# Substitutions in a minibinder designed against mitochondrial ATP synthase subunit delta

The starting design was a helical minibinder of 75 residues, for which no reliable position on the target could be predicted. The target was the delta subunit of mitochondrial ATP synthase from Ascomycota.

Target sequence: MNSLRIARAALRVRPTAVRAPLQRRGYAEAVADKIKLSLSLPHQAIYKSQDVVQVNIPAVSGEMGVLANHVPSIEQLKPGLVEVIEESGSNKQYFLSGGFAVVQPGSKLSINAVEGYALEDFSAEAVRAQIAEAQKIVSGGGSQQDIAEAQVELEVLESLQAVLK

Starting design: GEEELLEAMREAFKRAGVEDADEIIDFVERELRERGFSYFARRYFGPGYTPEMIIKLFKEDPELAAEYFMRELRR

Computed backbone of the complex, before any changes:
Amino acid sequence: MNSLRIARAALRVRPTAVRAPLQRRGYAEAVADKIKLSLSLPHQAIYKSQDVVQVNIPAVSGEMGVLANHVPSIEQLKPGLVEVIEESGSNKQYFLSGGFAVVQPGSKLSINAVEGYALEDFSAEAVRAQIAEAQKIVSGGGSQQDIAEAQVELEVLESLQAVLK
Amino acid sequence: GEEELLEAMREAFKRAGVEDADEIIDFVERELRERGFSYFARRYFGPGYTPEMIIKLFKEDPELAAEYFMRELRR
């Protein structure tokens, strides 16, 4: 009888801190080993909150690798290669002309590109042909506005050619 | 539009606890009026950025976006 009453009193003094308040989601975040990537190009979403191992981005501040538990930040992207290392070990490559990369709390990464392309969809020959067309316009093949637009396009295309080899 | 952009930014600054949010929004409104959206976007975000992209940034990640913009104001 007395030990049962003592047991009920001990149960009544529930350690509220044991689970409910200390179930603050911090423990789950401390063990994350993957990043949830959302990568949106203008015409398609390539990744939709998908687990990946690492994402390498061409930030204006410098090239950076984003791993699980990376400090939250926002990075402006310069034209360049975004590399996604998937759980399988596959390395997928996308050339982006610009955008934002937002490293969110909880090992989440959201990339919204101004323009972008899967690198595997290009050939060096096709890029070379487009460079030649832009160079013709830069050499006086149009209005000043056409030439200025071709110069911007040429810079992007030359960056793309450099990563294609 | 422009009103939606200002409202998204104001909301984000308030959520981030920025004391002078109204003064910052007045500054942004003057910049948009006096220099236009294209200049504003290039100065603080980059070329080719649209009002919709900026609104999305401030709505989805208000505290980070507010911190980012405050950093750019100081540059």
């Amino acid at each position: 009888m007395n030990s049962l009453r003592i047991a009920r009193a001990a149960l009544r003094v529930r350690p509220t801190a044991v689970r409910a308040p200390l179930q603050r989601r911090g423990y789950a975040e401390a063990v994350a080993d993957k990043i949830k990537l959302s990568l949106s190009l203008p015409h398609q979403a390539i990744y939709k909150s998908q687990d990946v191992v690492q994402v390498n981005i061409p930030a204006v501040s410098g090239e950076m690798g984003v791993l699980a538990n990376h400090v939250p930040s926002i990075e402006q992207l310069k034209p360049g290669l975004v590399e996604v290392i998937e759980e399988s070990g596959s390395n997928k490559q996308y050339f982006l002309s610009g955008g934002f990369a937002v490293v969110q709390p909880g090992s989440k990464l959201s990339i919204n590109a101004v323009e972008g392309y899967a690198l595997e969809d290009f050939s060096a020959e096709a890029v070379r042909a487009q460079i030649a067309e832009a160079q013709k316009i830069v050499s006086g093949g149009g209005s000043q506005q056409d030439i200025a637009e071709a110069q911007v396009e040429l810079e992007v295309l030359e960056s793309l050619q450099a990563v294609l080899k | 539009g422009e009103e939606e952009l200002l409202e998204a930014m104001r909301e984000a600054f308030k959520r981030a606890g920025v004391e002078d949010a109204d003064e910052i929004i007045d500054f942004v409104e003057r910049e948009l009026r006096e220099r236009g959206f294209s200049y504003f976007a290039r100065r603080y975000f980059g070329p080719g950025y649209t009002p919709e992209m900026i609104i999305k940034l401030f709505k989805e990640d208000p505290e980070l976006a507010a911190e980012y913009f405050m950093r750019e104001l100081r540059r």

All structures and binding changes were computed, and none was measured. Each trial modified the best design so far, the incumbent, and was compared with it. Residues belong to the binder unless assigned to the target.

## Helices 3 to 5 and their connecting loops

In trial 1, F45→L/K56→Y was predicted to impair engagement with the target. Neither the starting design nor this variant, altered in helices 3 and 4, docked convincingly, so contacts could not explain the difference.

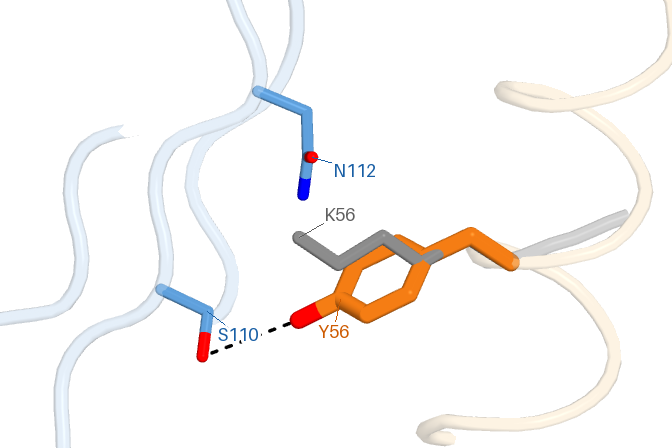
K56→Y near target S110 and N112, with the old binder laid onto the new pose (old side chain gray, new orange, target residues blue). Each close-up shows one of several predicted models, with close polar atoms joined by dashes; only those that persist from model to model count as bonds in the text.

In trial 2, D61→F greatly strengthened predicted binding and was carried forward. The binder now had a defined pose, with F61, in the loop between helices 4 and 5, lying against target strand residues V102, Q104 and S110. Aspartate is costly to remove from water, whereas a phenyl ring can cover valine and the carbon portions of polar side chains. That probably anchored the binder.

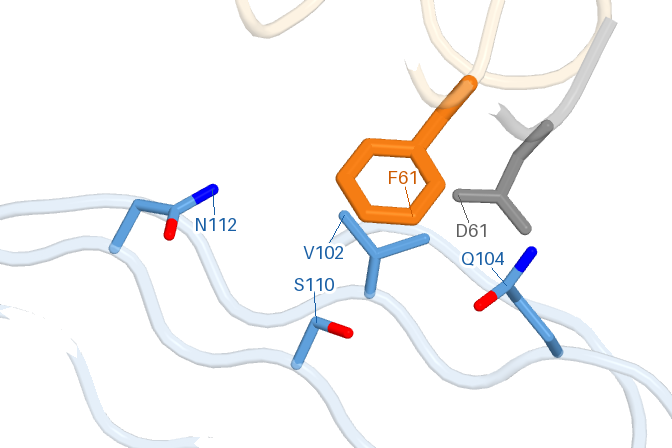
D61→F with target V102, Q104, S110 and N112.

Checked in silico in trial 3, L57→W looked like a large downgrade. L57 in helix 4 had rested against target I74 and F100, and with tryptophan the pose became uncertain. The indole was probably too bulky for this site.

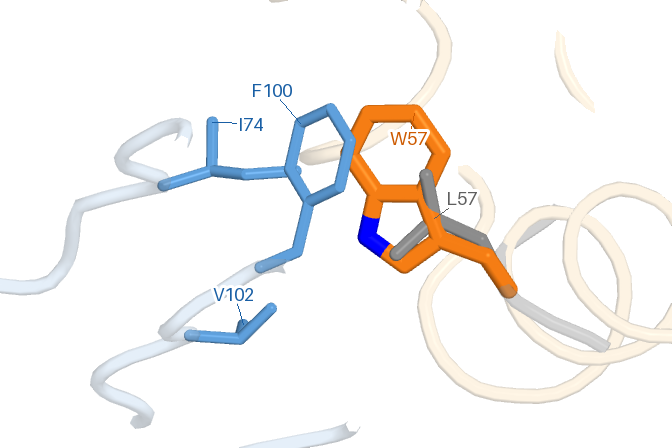
L57→W laid onto the earlier pose, with target I74, F100 and V102.

With F45→I/G48→D in trial 4, predicted engagement was severely impaired and docking became unreliable. F45 had contacted target F100 and hydrogen-bonded through its backbone to target Q76, while G48 had only grazed target V114. Either losing the ring or bringing an acid toward the target's nearby glutamates could have been responsible.

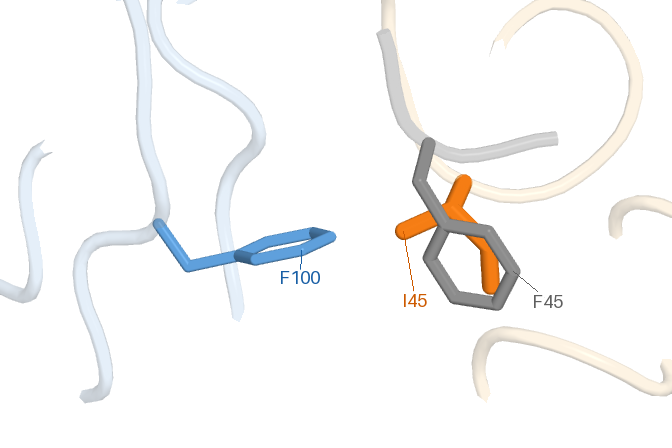
F45→I with target F100.

In trial 5, M53→I/K56→R/L64→F greatly weakened predicted binding, leaving no settled pose. M53 had lain against target V114, K56 had brushed target N112, and L64 in helix 5 had covered target S73 and I74. Branching at 53 or extra bulk at 64 may have spoiled the fit, but neither was tested alone.

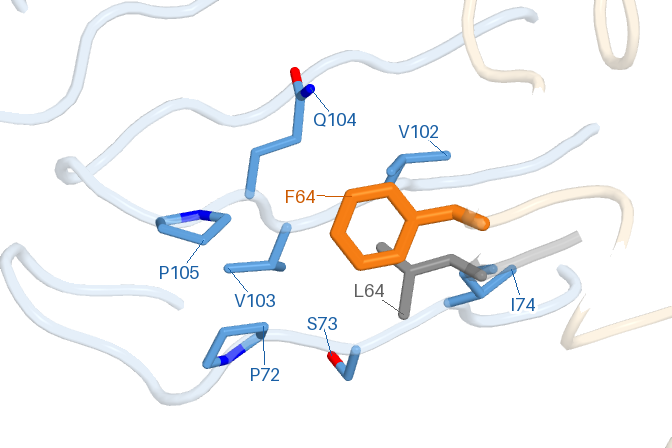
L64→F with target residues including S73, I74 and V102.

Trial 6 tested Y68→V, which looked much worse in the model. Y68 in helix 5 had bridged target I74 and F100 while hydrogen-bonding to target Q76. Valine has neither the reach nor the hydroxyl for this, which plausibly explains why the pose was lost.

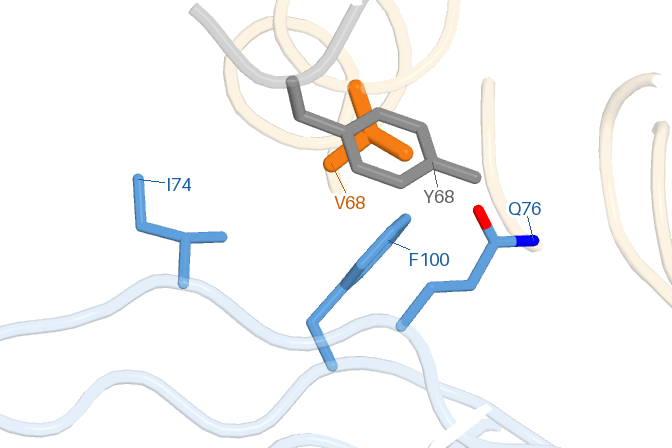
Y68→V with target I74, Q76 and F100.

## The loop at residues 46 to 49 and its neighbors

When the binder took on G46→F/K56→R in trial 7, predicted engagement fell sharply. G46 and K56 had made only marginal contact with target Q76 and N112, respectively, yet the variant could not be placed reliably. Glycine allows backbone angles that phenylalanine disfavors, so the loop may have been strained, although R56 could also have contributed.

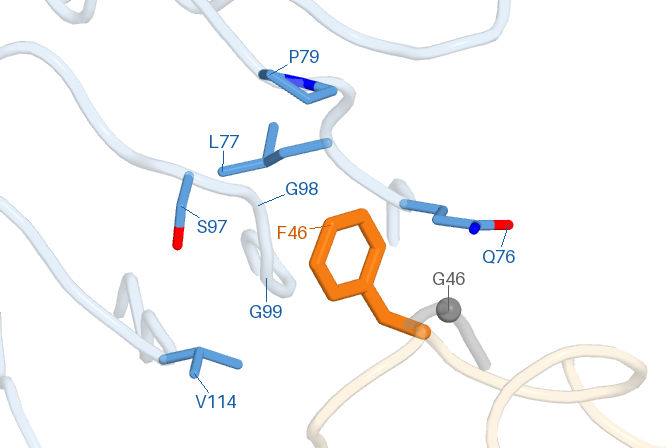
G46→F with target residues including Q76, G98 and G99.

In trial 8, Y49→L/Y68→L greatly weakened modelled binding and left the pose unresolved. Y49 had covered target G99, F100 and V114 and hydrogen-bonded to the backbone of the first two. Leucine side chains could supply neither those bonds nor the bond from Y68 to target Q76, so both tyrosine anchors were compromised together.

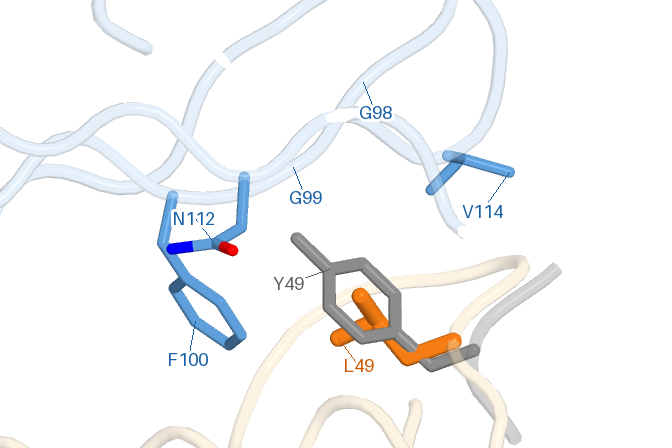
Y49→L with target residues including G99, F100 and V114.

In trial 9, V28→I/G48→R looked like an upgrade in silico, and both substitutions were retained. Where glycine had offered almost nothing, R48 formed a salt bridge with target E153, contacted target N2 and S3, and hydrogen-bonded to target S3 and the M1 backbone. Y68 gained packing against target Q76, while Y49 lost its bond to the target F100 backbone. Position 28 in helix 2 stayed clear of the target, making arginine the likelier, though unproven, source of the gain.

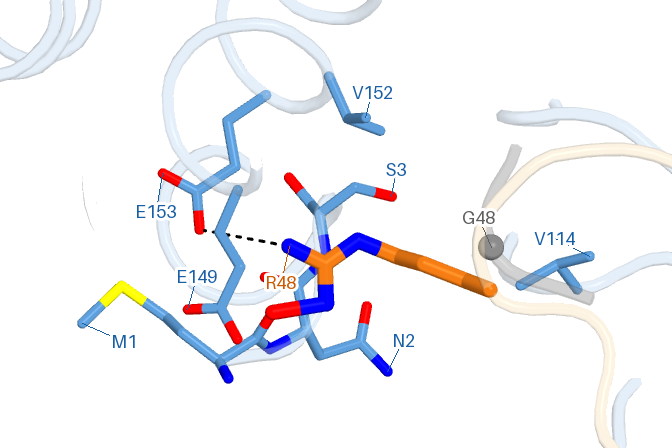
G48→R with target residues including M1, N2, S3 and E153.

With P47→I/Y49→E/R71→K in trial 10, engagement was expected to be much poorer. Position 47 left target V152, E49 barely reached target V114, and K71 lacked the hydrogen bond R71 had made to the target I74 backbone. The binder shifted, gaining contacts around target N112 but losing the R48 salt bridge, the F45 backbone bond and the contact of L64 with target S73. Glutamate was probably ill suited to the nonpolar surface Y49 had covered.

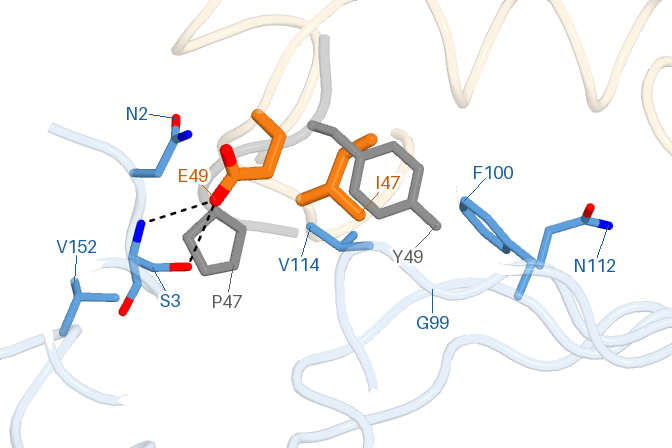
Y49→E and P47→I with target residues including G99, F100, V114 and V152.

## Helix 4 and the adjoining loop

In trial 11, I54→L greatly weakened predicted binding. Neither residue touched the target consistently, but the salt bridge from R48 to target E153 disappeared, while Y49 gained a bond to the target G99 backbone. Altered packing within the binder may have moved the loop; the contacts alone did not explain so large a decline.

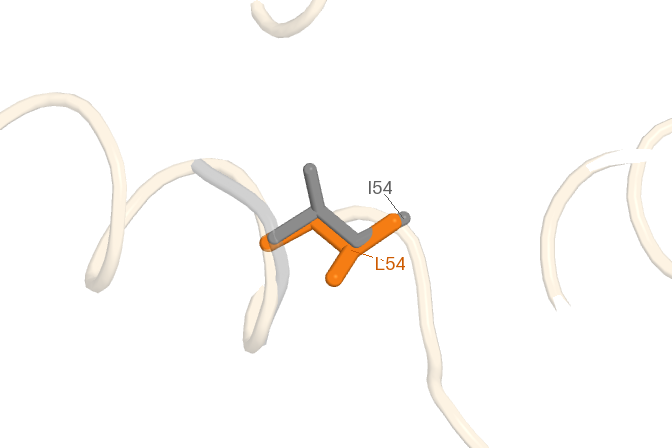
I54→L, with no target residue close enough to be drawn.

Checked computationally in trial 12, L57→F looked like a major downgrade. As with tryptophan, replacing the leucine against target I74 and F100 left no dependable pose. The site appeared to prefer a compact aliphatic side chain to a rigid ring.

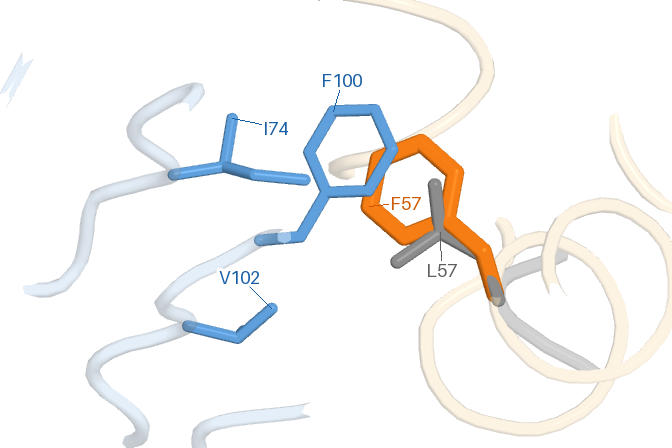
L57→F with target I74, F100 and V102.

With F45→H/Y49→H/L57→Y in trial 13, predicted engagement was strongly impaired. Y57 did contact target I74, Q76 and F100, but in a shifted pose. H45 lost the contacts of F45 and only skimmed target Q76, and H49 moved from target F100 and V114 to bond with Q76. M53 and F61 gained contact with target F100, but the R48 salt bridge and the contacts with target V152 and S110 were lost. A ring at 57 seemingly fitted only with rearrangement.

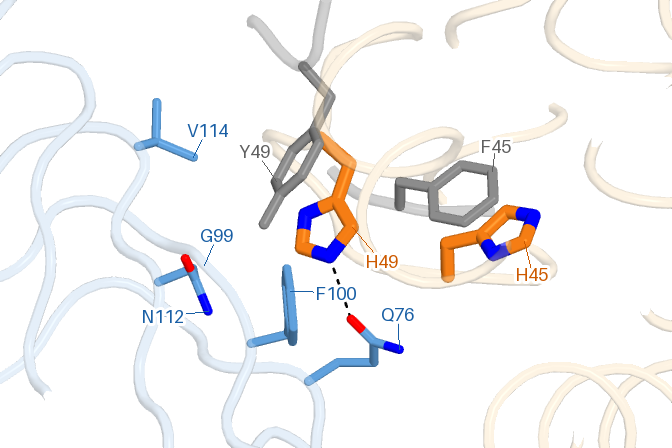
Y49→H and F45→H with target residues including Q76, G99 and F100.

In trial 14, R48→N/Y49→F greatly weakened computed binding. F49 preserved the packing against target G99, F100 and V114, but the short, neutral N48 lost the salt bridge and the contacts with the target's N terminus. P47 also left target V152 and Y68 lost packing against target Q76, although K56 gained a bond to target N112. Removing the arginine was the more evident cause.

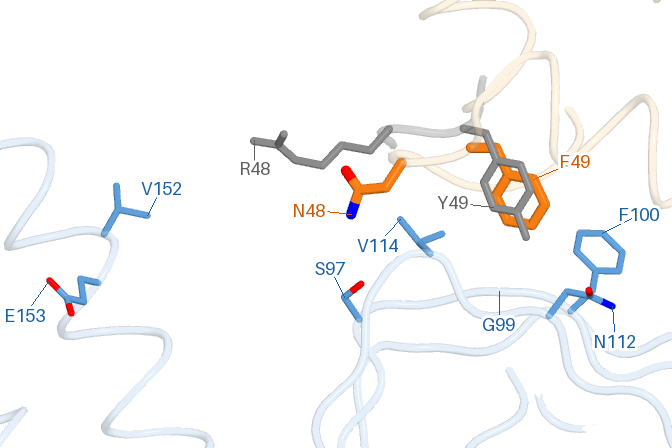
Y49→F and R48→N with target residues including F100, V114 and E153.

In trial 15, D20→N/M53→Y/I54→L looked like a wash in silico, and the incumbent stood. M53 had touched target P42 and V114; Y53 contacted target F100, N112 and V114 and hydrogen-bonded to the backbone of F100 and N112. Positions 20 and 54 remained off the interface, and the R48 salt bridge was again lost. Since I54→L alone had been very unfavorable, the tyrosine may have offset its cost.

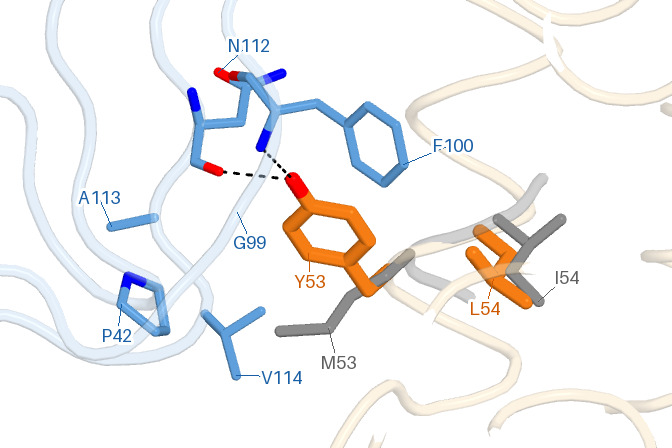
M53→Y and I54→L with target residues including F100, N112 and V114.

## Both loops and the flanking helices

When the binder took on R48→I/F61→Q/A65→F in trial 16, predicted engagement dropped steeply and no stable placement was found. The set removed both the charge at 48 and the ring against target V102, Q104 and S110. It also added bulk where A65 had just reached target I74, so no single cause could be assigned.

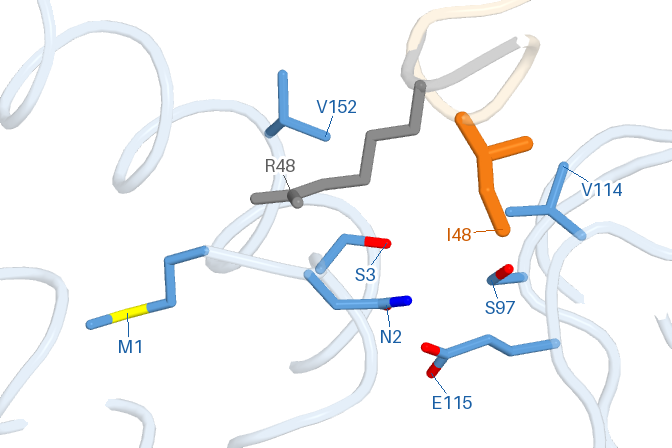
R48→I laid onto the earlier pose, with target residues including S3, E115 and V152.

In trial 17, Y49→T/M53→Y/E72→Q strengthened predicted binding and became the incumbent. T49 retained only slight contact with target V114, but Y53 covered target G99, F100, N112 and V114 and bonded to the backbone of F100 and N112. Position 72 made no lasting contact, and Y68 lost its packing against target Q76. Y53 appeared to take over the role of Y49, with the small threonine perhaps making room, although the substitutions were not separated.

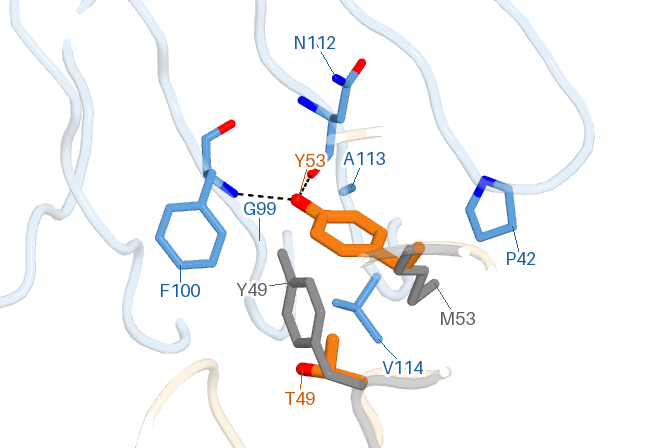
M53→Y and Y49→T with target residues including G99, F100, N112 and V114.

In trial 18, E60→N/F61→N/Y68→E looked like a large downgrade in the model, and the pose was lost. E60 had only brushed target N112. The likelier cause was the replacement of two aromatic anchors, F61 against target V102 and Y68 against target I74 and F100, with smaller polar side chains.

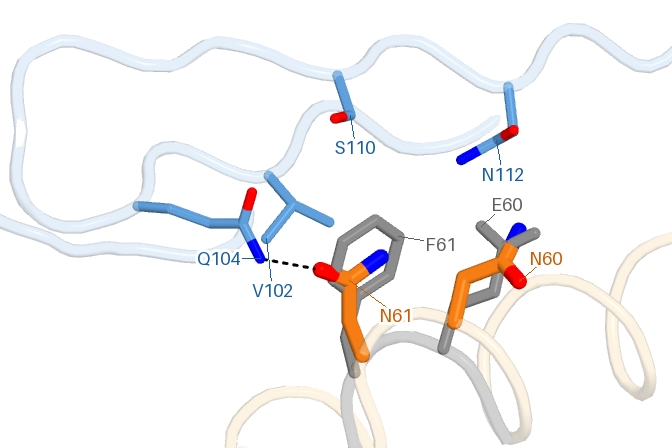
F61→N and E60→N with target V102, Q104, S110 and N112.

## The overall interface

The best design came from trial 17 and carried V28→I/G48→R/Y49→T/M53→Y/D61→F/E72→Q. Its interface was modelled with confidence, and its predicted binding far exceeded that of the starting design.

Final design: GEEELLEAMREAFKRAGVEDADEIIDFIERELRERGFSYFARRYFGPRTTPEYIIKLFKEFPELAAEYFMRQLRR

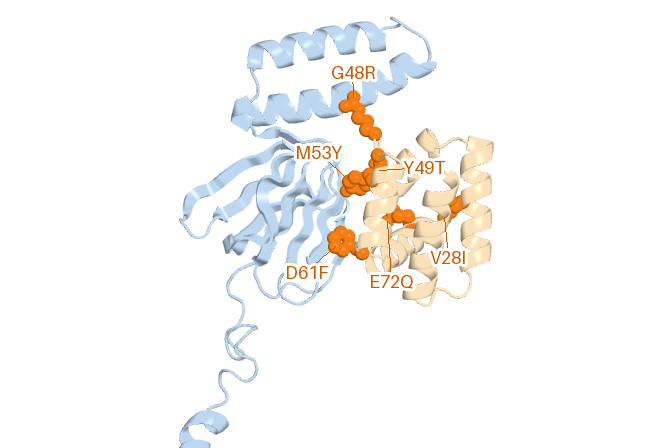
The final complex, with the target pale blue, the binder pale orange and side chains differing from the start as orange spheres.

The predictions favored nonpolar coverage of the target's strands around I74, F100 and V102, secured by hydrogen bonds. This called for phenylalanine at 61 against target V102, Q104 and S110, leucine at 57 against target F100, and tyrosine at 68 spanning target I74 and F100 and bonding to Q76. A tyrosine reaching the target F100 backbone was also favored, best supplied from 53 alongside threonine at 49.

At the edge, the predictions favored a long, positive side chain at 48. In the final model, R48 paired with target E115 rather than E153 and joined P47 against target V152, so its exact partner was uncertain. F45, L64 and R71 completed the interface along target S73, I74, Q76 and F100.

The clearest changes to avoid were aromatic rings at 57, shortening Y68, and I54→L on its own, despite its lack of target contact. Polar residues at 61 and loss of the charge at 48 were also disfavored, though such replacements were tested only in combination.